Computational notebook: antibody variants against a bacterial pyrophosphokinase

The target was 2-amino-4-hydroxy-6-hydroxymethyldihydropteridine diphosphokinase from the Terrabacteria group, an enzyme of folate biosynthesis. Every structure and binding effect described here was computed; nothing was measured.

Target sequence: MTVAYLGLGSNLGRRDRNLSAARRRLRQRGARILRQSRVIETEPWGVLDQPRFLNQVVEVEWPGSPRTLLAAAKSVEREGGRKPTRRWGPRVIDVDILLFGNERISEPDLVIPHPRLAERQFVLDGLEELGAGDAIAPGPR

The binder was an antibody Fv. Residues were numbered sequentially along each chain, not by an antibody scheme.

Starting design, heavy then light chain: VH: QVQLVQSGAEVKKPGSSVKVSCKASGYTSTYYVINWVRQAPGQGLEWMGEIDMEDGETYYNEKFKAKATITADKSTSTAYMELSSLRSEDTAVYYCARAEEFGFSRLDYWGQGTTVTVSS VL: DIQMTQSPSSLSASVGDRVTITCRASQDIANDLNWYQQKPGKAPKLLIYYANTLESGVPSRFSGSGSGTDFTFTISSLQPEDIATYFCQQSDDDPFTFGGGTKVEIK

In silico complex, binder last:
């Protein structure tokens, strides 16, 4: 079991229920939800004419590898009805891997820590709230 | 300070209707959802439904879907709940409540409650 | 609907006593559980969310624990102002549902 941090987002439909459904669907796939940050409302990234997001960070235990967690996240997005109509367009649910233990991965479809980890305020605030704020700062060297 | 102020107590005959209001003030957030919760005399709490004050979308507990109609007036920051075809078992205190600023899963601000009494 | 079974339905204790209330969900709700206090004639007040996190301004004598299906609410040292009915509420799935309540009284 490895502790991981996920970013959740929704800007379509019943946004708060989409977040709770994502947490439930992650549990159905083997995640154990340890803690949740507060939910916050954020402005959309990219296309300005889309609805605002509700976002939160969740801390989970995951029994598998980062690759299997990515597969679970994509499965939850698909079950939630994600519509890939444009880059950064409206989403029923978005599930991002922010951190996975202390691992560093740089593959075309999987980058951990998340490449935009420090660029999103809900991520910074959520990780700090959950005691993972040290993962944002560069290490001494 | 966040406040939810509800309309006053109502005494109604069976078969009539009642409309309870809930005016929100003191918010710093532009987004909020108002929930309705009932409490029959000596009983626990039952969630009835909610309304998104921004777009007017409603969601109901199926148990109350035929009894209650939830609406809102965004310009006055006021939510309403109309109860139709009142029966004696509809006698209860009706609360409006909202979640903590951006959360919707916990109810951190509550109105004072509106007592609706249905008697012949 | 997720059923929330709360026990005991009432209890009587002395000032300074440790008070424990339990809540059981009919299915796994992770940590999506809240605790409310309702004083006589007043609206409910949120005390604890996410099973164990104190709402701002809530005294540290209140605590919560548990996950999954079994949850516990504790008052470490009962005070006179804690006379109230306490409710759990799940927020995992619709409709949100409450426990039946526990009425706490002072001997």
């Amino acid at each position: 079991m490895t502790v991981a941090y996920l970013g959740l987002g929704s800007n379509l439909g019943r946004r708060d229920r989409n977040l709770s459904a994502a947490r439930r669907r992650l549990r159905q796939r083997g995640a154990r939800i340890l803690r949740q940050s507060r939910v916050i409302e954020t402005e959309p990234w990219g296309v300005l004419d889309q609805p605002r997001f509700l976002n939160q960070v969740v801390e989970v235990e995951w029994p598998g590898s980062p690759r299997t967690l990515l597969a679970a996240a994509k499965s939850v997005e698909r079950e939630g009805g994600r519509k890939p109509t444009r880059r950064w367009g409206p989403r029923v649910i978005d599930v991002d891997i922010l951190l996975f233990g202390n691992e560093r991965i740089s593959e075309p479809d999987l980058v951990i820590p998340h490449p935009r980890l420090a660029e999103r305020q809900f991520v910074l605030d959520g990780l700090e709230e959950l005691g993972a704020g040290d993962a944002i700062a560069p290490g001494p060297r | 300070q966040v406040q939810l102020v509800q309309s006053g107590a109502e005494v109604k005959k069976p078969g009539s209707s009642v409309k309870v209001s809930c005016k929100a003030s003191g918010y710093t957030s532009t987004y909020y959802v108002i929930n309705w919760v009932r409490q029959a005399p000596g009983q626990g709490l039952e969630w009835m439904g909610e309304i998104d004050m921004e777009d007017g979308e409603t969601y109901y507990n199926e148990k109350f879907k035929a009894k209650a109609t939830i609406t809102a007036d965004k310009s006055t920051s006021t939510a309403y709940m109309e109860l139709s075809s009142l029966r004696s078992e509809d006698t209860a205190v009706y609360y409006c409540a909202r979640a903590e600023e951006f959360g919707f899963s916990r109810l951190d601000y509550w109105g004072q409650g509106t007592t609706v009494t249905v008697s012949s | 609907d997720i059923q929330m079974t709360q026990s005991p339905s009432s209890l009587s204790a002395s000032v300074g006593d440790r008070v424990t209330i339990t809540c059981r969900a009919s299915q796994d709700i992770a940590n999506d559980l809240n605790w409310y206090q309702q004083k006589p004639g007043k609206a409910p007040k949120l005390l604890i969310y996410y099973a164990n996190t104190l709402e701002s301004g809530v005294p540290s004598r209140f605590s919560g624990s548990g996950s999954g299906t079994d949850f516990t609410f504790t008052i470490s040292s009962l005070q006179p102002e804690d006379i109230a009915t306490y409710f759990c509420q799940q927020s995992d799935d619709d409709p949100f549902t409450f426990g039946g309540g526990t009425k706490v009284e002072i001997k």

The site was rich in positive charge. Target Arg14, Arg15, Arg17, Arg23, Arg24 and Arg27 lay on or beside helices, with Asp16 among them. Next to them ran a strand and loop from Ile33 to Glu41, with Leu54 close by. The starting design met the arginines with several acids, mostly on the light chain, and set aromatic side chains around them. It served as the first template; any variant predicted to bind better replaced it.

1. The likely effect of heavy Phe102Leu was that binding got neither stronger nor weaker, by prediction. Phe102, in CDR-H3, had rested against target Glu41. Leu102 kept that contact and also reached Ile40. The smaller side chain was still greasy, which may be why little changed. The template stayed as it was.

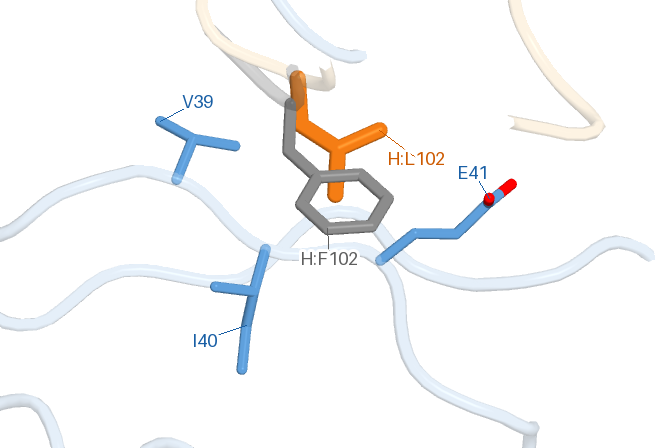
Heavy Phe102Leu, with the old side chain in gray, the new one in orange, and target Val39, Ile40 and Glu41 in blue. These views use one predicted model apiece and draw its polar contacts as dashes; the text follows the consensus of the predictions, so the two can differ.

2. As for heavy Tyr59Trp/Phe104Asp, the binder was predicted to end up binding far worse. Tyr59 (CDR-H2) had packed against target Arg14, and Phe104 (CDR-H3) against Asp16 and Leu54. The variant's pose was too uncertain to read new contacts. An acid at 104 would probably sit badly beside Asp16, but the two changes were not separated. The template was kept.

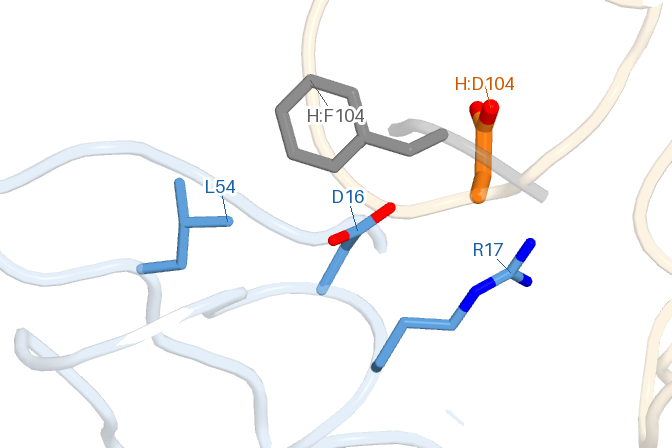
Heavy Phe104Asp, shown with target Asp16, Arg17 and Leu54.

3. The heavy Tyr31Arg variant's predicted affinity for the target increased. Tyr31, in CDR-H1, had packed on target Arg15 and Glu41. Arg31 gave up both contacts and sat near Arg15, a like charge that should not help. The contacts therefore did not explain the gain. Arg31 was carried forward in the new template.

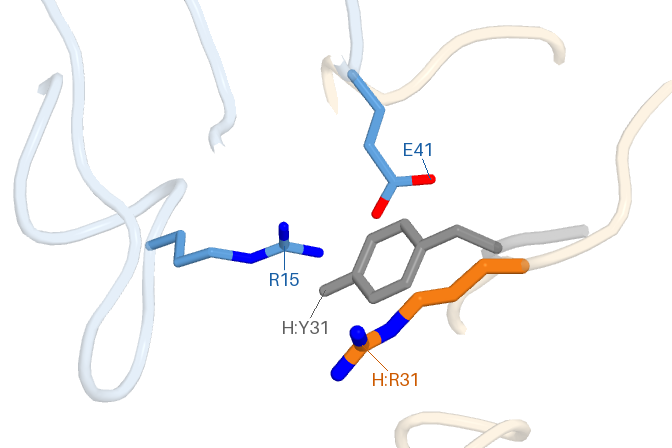
Heavy Tyr31Arg, shown with target Arg15 and Glu41.

4. The likely effect of heavy Glu50Tyr/light Asp28Tyr was that binding got much weaker, by prediction. Heavy Glu50 (CDR-H2) had formed salt bridges with target Arg14 and Arg17, and light Asp28 (CDR-L1) one with Arg27. No reliable pose showed what the tyrosines did instead. Both changes removed a negative charge facing arginines, a plausible cause, though the pair left each one's share unknown. The template did not change.

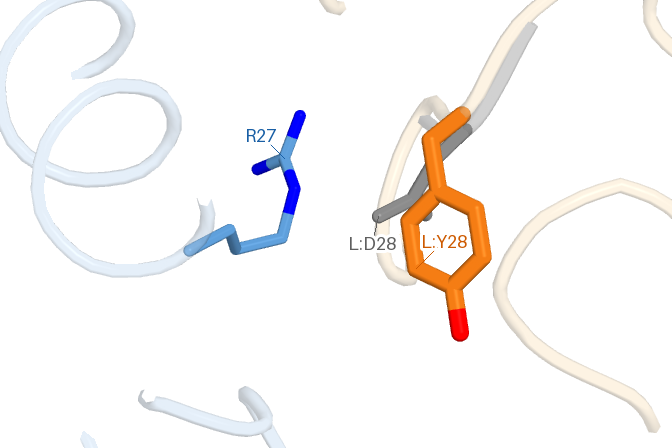
Light Asp28Tyr, with the variant laid onto the earlier design's pose, and target Arg27.

5. As for heavy Ala99Leu, the binder was predicted to end up binding better. Ala99, in CDR-H3, had made no steady contact, and Leu99 only grazed target Asp16 and Arg17. The binder's pose shifted, however. Heavy Gly103 gained a backbone hydrogen bond with Val39, while heavy Glu101 lost its salt bridge with Arg38 and moved against Asp16. With gains and losses mixed, the cause stayed unclear. Leu99 joined Arg31 in the template.

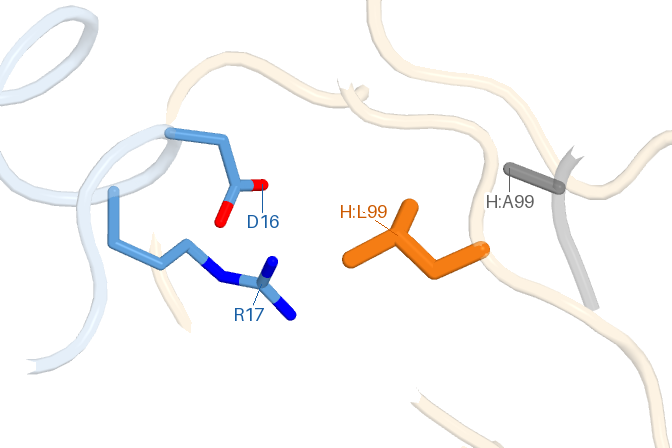
Heavy Ala99Leu, with the old binder laid onto the new pose, and target Asp16 and Arg17.

6. The heavy Asn35Tyr/light Asp32Gln variant's predicted affinity for the target decreased sharply. Heavy Asn35 (CDR-H1) had only brushed target Arg17; Tyr35 hydrogen-bonded to it. Light Asp32 (CDR-L1) had held Arg23 by a salt bridge and Gln36 by a hydrogen bond. Gln32 kept a hydrogen bond to Arg23 but lost the charge. The pose shifted too, and light Asp92 turned to Arg23. Losing the acid at 32 may have hurt, but the pair did not isolate it. The template remained.

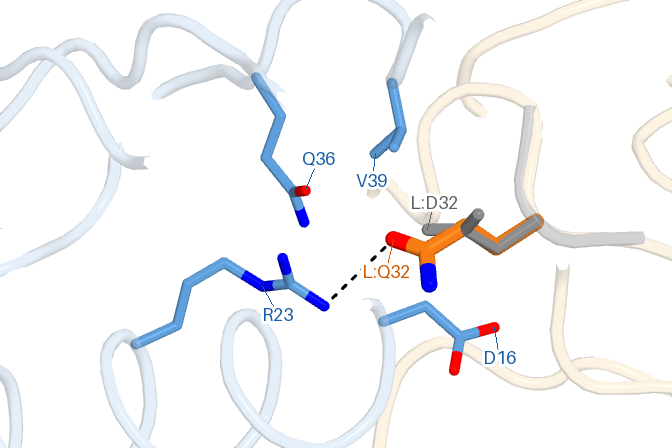
Light Asp32Gln, with the old binder laid onto the new pose, and target Asp16, Arg23, Gln36 and Val39.

7. The likely effect of heavy Glu50Asp was that binding got neither stronger nor weaker, by prediction. Glu50 had bridged target Arg14 and Arg17, and the shorter Asp50 bridged the same two. Keeping the negative charge probably mattered more than the side chain's length. The template was left alone.

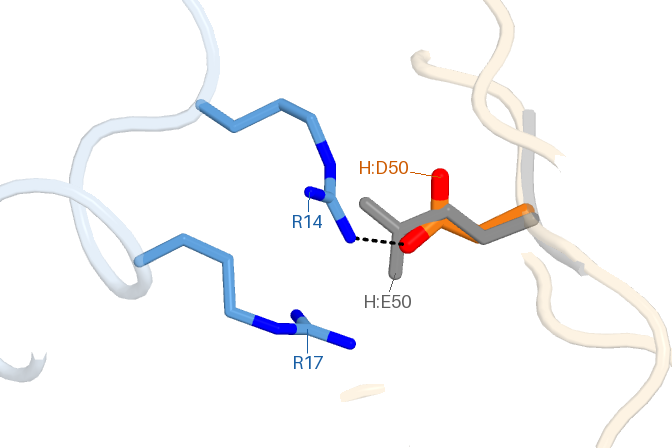
Heavy Glu50Asp, shown with target Arg14 and Arg17.

8. As for light Ala30Val, the binder was predicted to end up binding about as well as before. Ala30, in CDR-L1, had lightly touched target Arg27 and Ile33, and Val30 packed more fully on both. The extra bulk fitted, yet such a small addition of greasy surface apparently counted for little. The template kept Ala30.

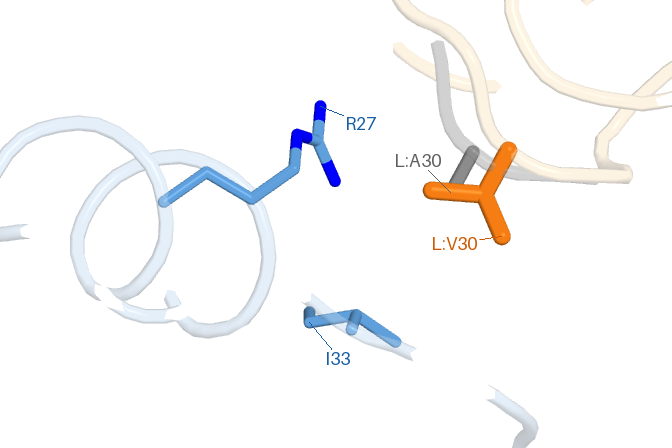
Light Ala30Val, shown with target Arg27 and Ile33.

9. The heavy Phe102Leu/light Tyr50Asn variant's predicted affinity for the target increased. Phe102 now packed on target Glu41 and Leu54; Leu102 traded Leu54 for Ile40. Light Tyr50 (CDR-L2) had packed on Gln36 and hydrogen-bonded to its backbone, whereas Asn50 hardly met it. Light Ala30 gained packing on Ile33. Leu102 alone had been neutral in the first template, but that background differed, so neither change could be credited. Both went into the new template.

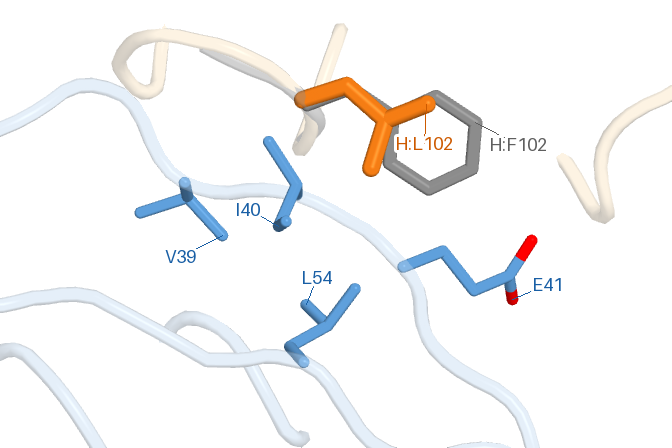
Heavy Phe102Leu, shown with target Val39, Ile40, Glu41 and Leu54.

10. The likely effect of heavy Leu99His was that binding got weaker, by prediction. Leu99 had made only slight contact with target Asp16 and Arg17, while His99 hydrogen-bonded to Asp16. Around it, heavy Glu50 lost its salt bridge with Arg17, and heavy Gly103 its backbone bond with Val39. Those losses may have outweighed one new polar contact. Leu99 stayed in the template.

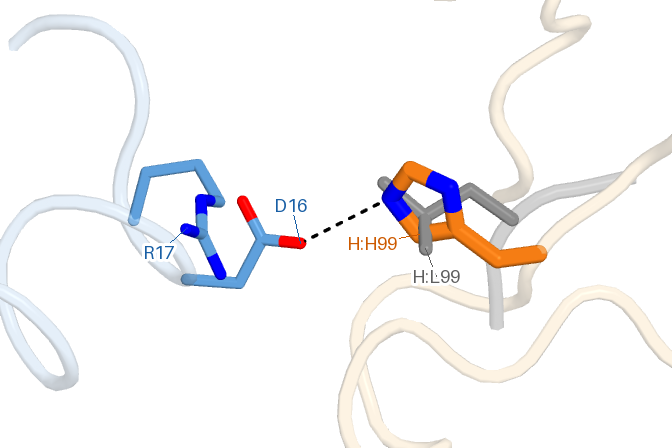
Heavy Leu99His, shown with target Asp16 and Arg17.

11. As for light Asp92Trp, the binder was predicted to end up binding far worse. Asp92, in CDR-L3, had bridged target Arg27 with its side chain, while its backbone hydrogen-bonded to Ser20 and Arg24. Trp92 packed broadly over Arg23, Arg24 and Arg27 but made none of those bonds. Aromatic surface probably could not replace the acid's charge. The template was retained.

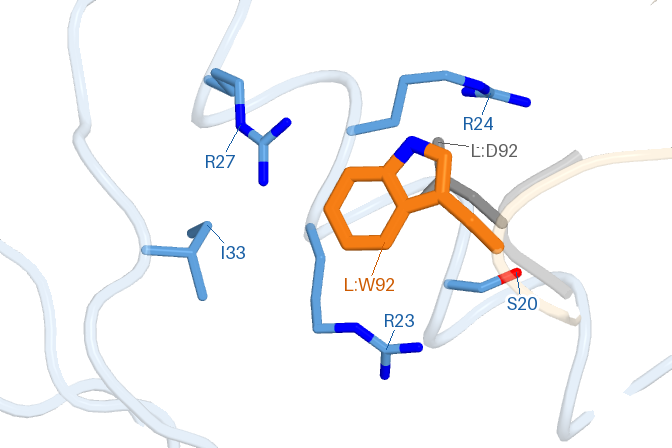
Light Asp92Trp, shown with target Ser20, Arg23, Arg24, Arg27 and Ile33.

12. The heavy Glu101Tyr/light Asp92Asn variant's predicted affinity for the target decreased. Heavy Glu101 had packed on target Asp16 and Leu54, with an unfavorable like charge near Asp16; Tyr101 kept the packing without the charge. Light Asn92 lost the salt bridge with Arg27 and just grazed Ser20 and Arg24. The missing charge at light 92 was a plausible cause, though the changes came together. The template was unchanged.

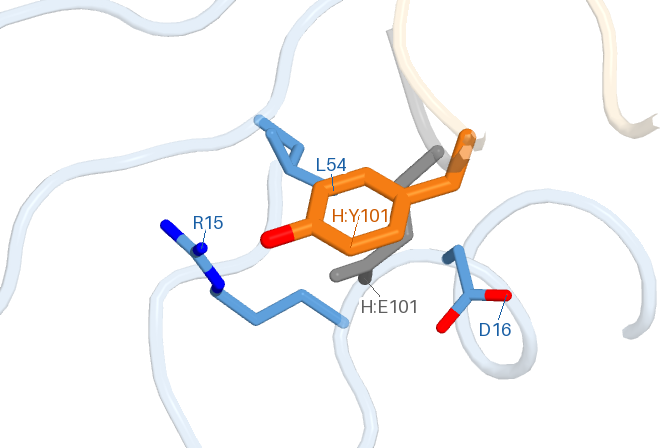
Heavy Glu101Tyr, shown with target Arg15, Asp16 and Leu54.

13. The likely effect of light Asp28Tyr/Phe96Trp was that binding got neither stronger nor weaker, by prediction. Asp28 had a salt bridge and a backbone hydrogen bond to target Arg27. Tyr28 kept the backbone bond and packed on Arg27 instead. Trp96 (CDR-L3) packed on Arg17 as Phe96 had. Aromatic packing may have made up for the lost charge at 28, but opposing effects within the pair could not be excluded. The template held.

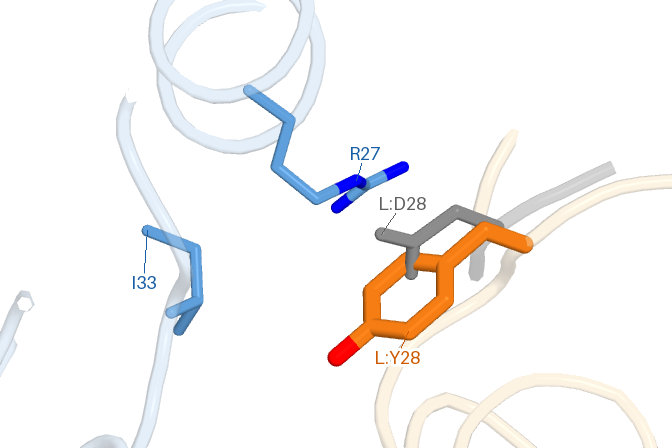
Light Asp28Tyr, shown with target Arg27 and Ile33.

14. As for heavy Tyr59Phe/light Phe96Ile, the binder was predicted to end up binding far worse. Phe59 still packed on target Arg14, as Tyr59 had. Light Ile96 scarcely met Arg17, where Phe96 had packed well. Heavy Gly103 also lost its backbone bond with Val39. Losing the flat aromatic ring at light 96 may have contributed, but the pair did not prove it. The template stood.

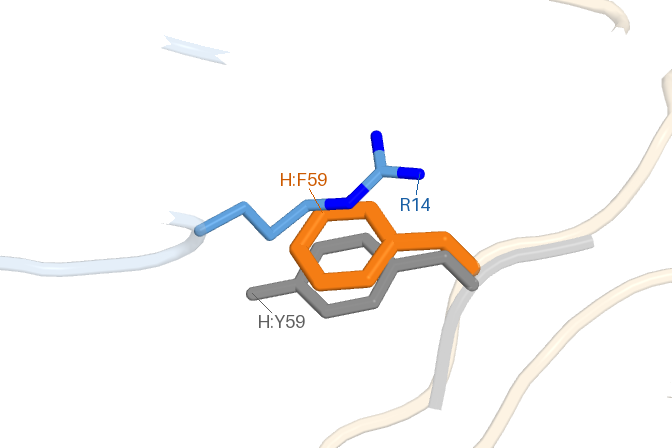
Heavy Tyr59Phe, shown with target Arg14.

15. The light Ser91Ala/Asp92Pro variant's predicted affinity for the target decreased sharply. Ser91 had just touched target Ser20, and Ala91 made no steady contact. Asp92 gave up its bonds to Ser20, Arg24 and Arg27; Pro92 packed on Asp16, Arg17 and Ser20, with a backbone hydrogen bond to Arg17. Loss of the acid again offered a likely reason, not isolated from the change at 91. The template was not replaced.

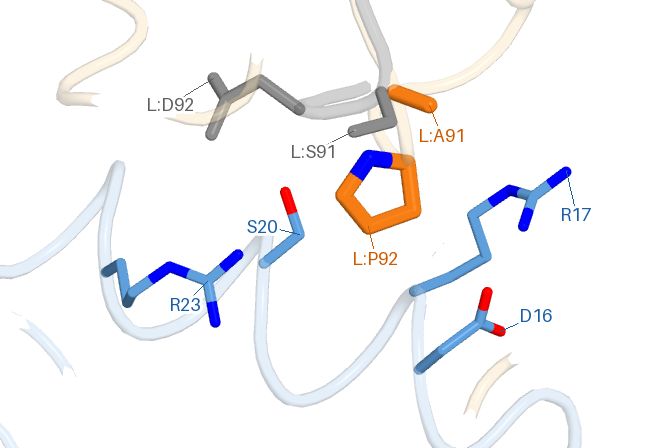
Light Asp92Pro and Ser91Ala, with the old binder laid onto the new pose, and target Asp16, Arg17, Ser20 and Arg23.

16. The likely effect of heavy Phe104Tyr was that binding got neither stronger nor weaker, by prediction. Phe104 had packed on target Gln36, Ser37 and Arg38. Tyr104 kept all three and added hydrogen bonds to the backbone of Gln36 and to Glu129. The ring was preserved, and the new polar contacts apparently brought little net benefit. Phe104 remained.

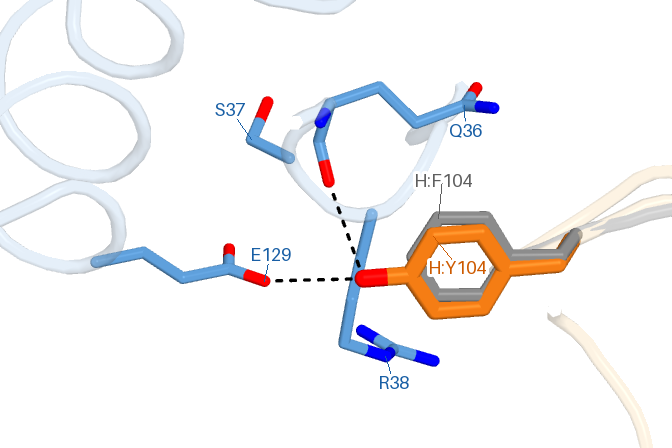
Heavy Phe104Tyr, shown with target Gln36, Ser37, Arg38 and Glu129.

The best design was thus the template set in trial 9, with heavy Tyr31Arg, Ala99Leu and Phe102Leu and light Tyr50Asn. It was predicted to bind far better than the starting design.

Final design, heavy then light chain: VH: QVQLVQSGAEVKKPGSSVKVSCKASGYTSTRYVINWVRQAPGQGLEWMGEIDMEDGETYYNEKFKAKATITADKSTSTAYMELSSLRSEDTAVYYCARLEELGFSRLDYWGQGTTVTVSS VL: DIQMTQSPSSLSASVGDRVTITCRASQDIANDLNWYQQKPGKAPKLLIYNANTLESGVPSRFSGSGSGTDFTFTISSLQPEDIATYFCQQSDDDPFTFGGGTKVEIK

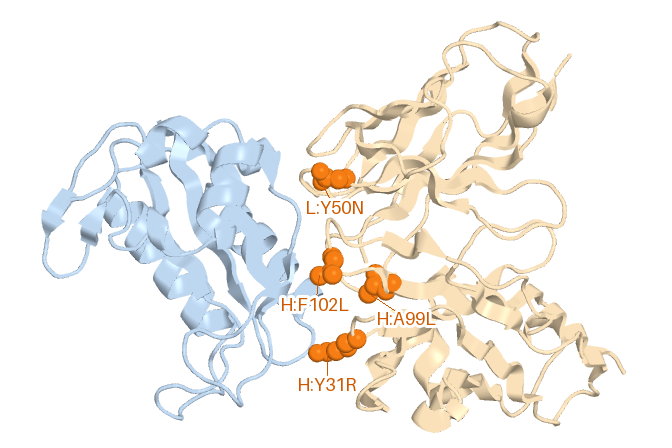
The whole final complex, with the target in pale blue, the binder in pale orange, and the side chains that differ from the start as orange spheres.

What this target wants from a binder

The predictions favored acids facing the arginines. Light 92 had the clearest case: Trp alone was far worse, and Asn and Pro also lost, though each in a pair. At heavy 50, Glu and Asp served equally well against Arg14 and Arg17; Tyr failed, but only in company. Light Asp32, facing Arg23, looked worth keeping, with the same doubt. Light Asp93 and Asp94 also bridged arginines but were never varied. Light 28 was more forgiving, since Tyr was tolerated there beside Trp96.

Aromatic rings suited heavy 104, where Phe and Tyr were equal, and probably light 96, where Phe or Trp packed on Arg17. Heavy Tyr59 packed on Arg14, but its changes were never isolated. Leu was favored over Ala or His at heavy 99, and Leu suited heavy 102. Arg was favored over Tyr at heavy 31, for reasons the contacts did not show. Asn at light 50 was tested only together with Leu102.

The predictions advised against trading the acid at light 92 for bulk or a neutral side chain, and against assuming that one added hydrogen bond would repay contacts lost elsewhere.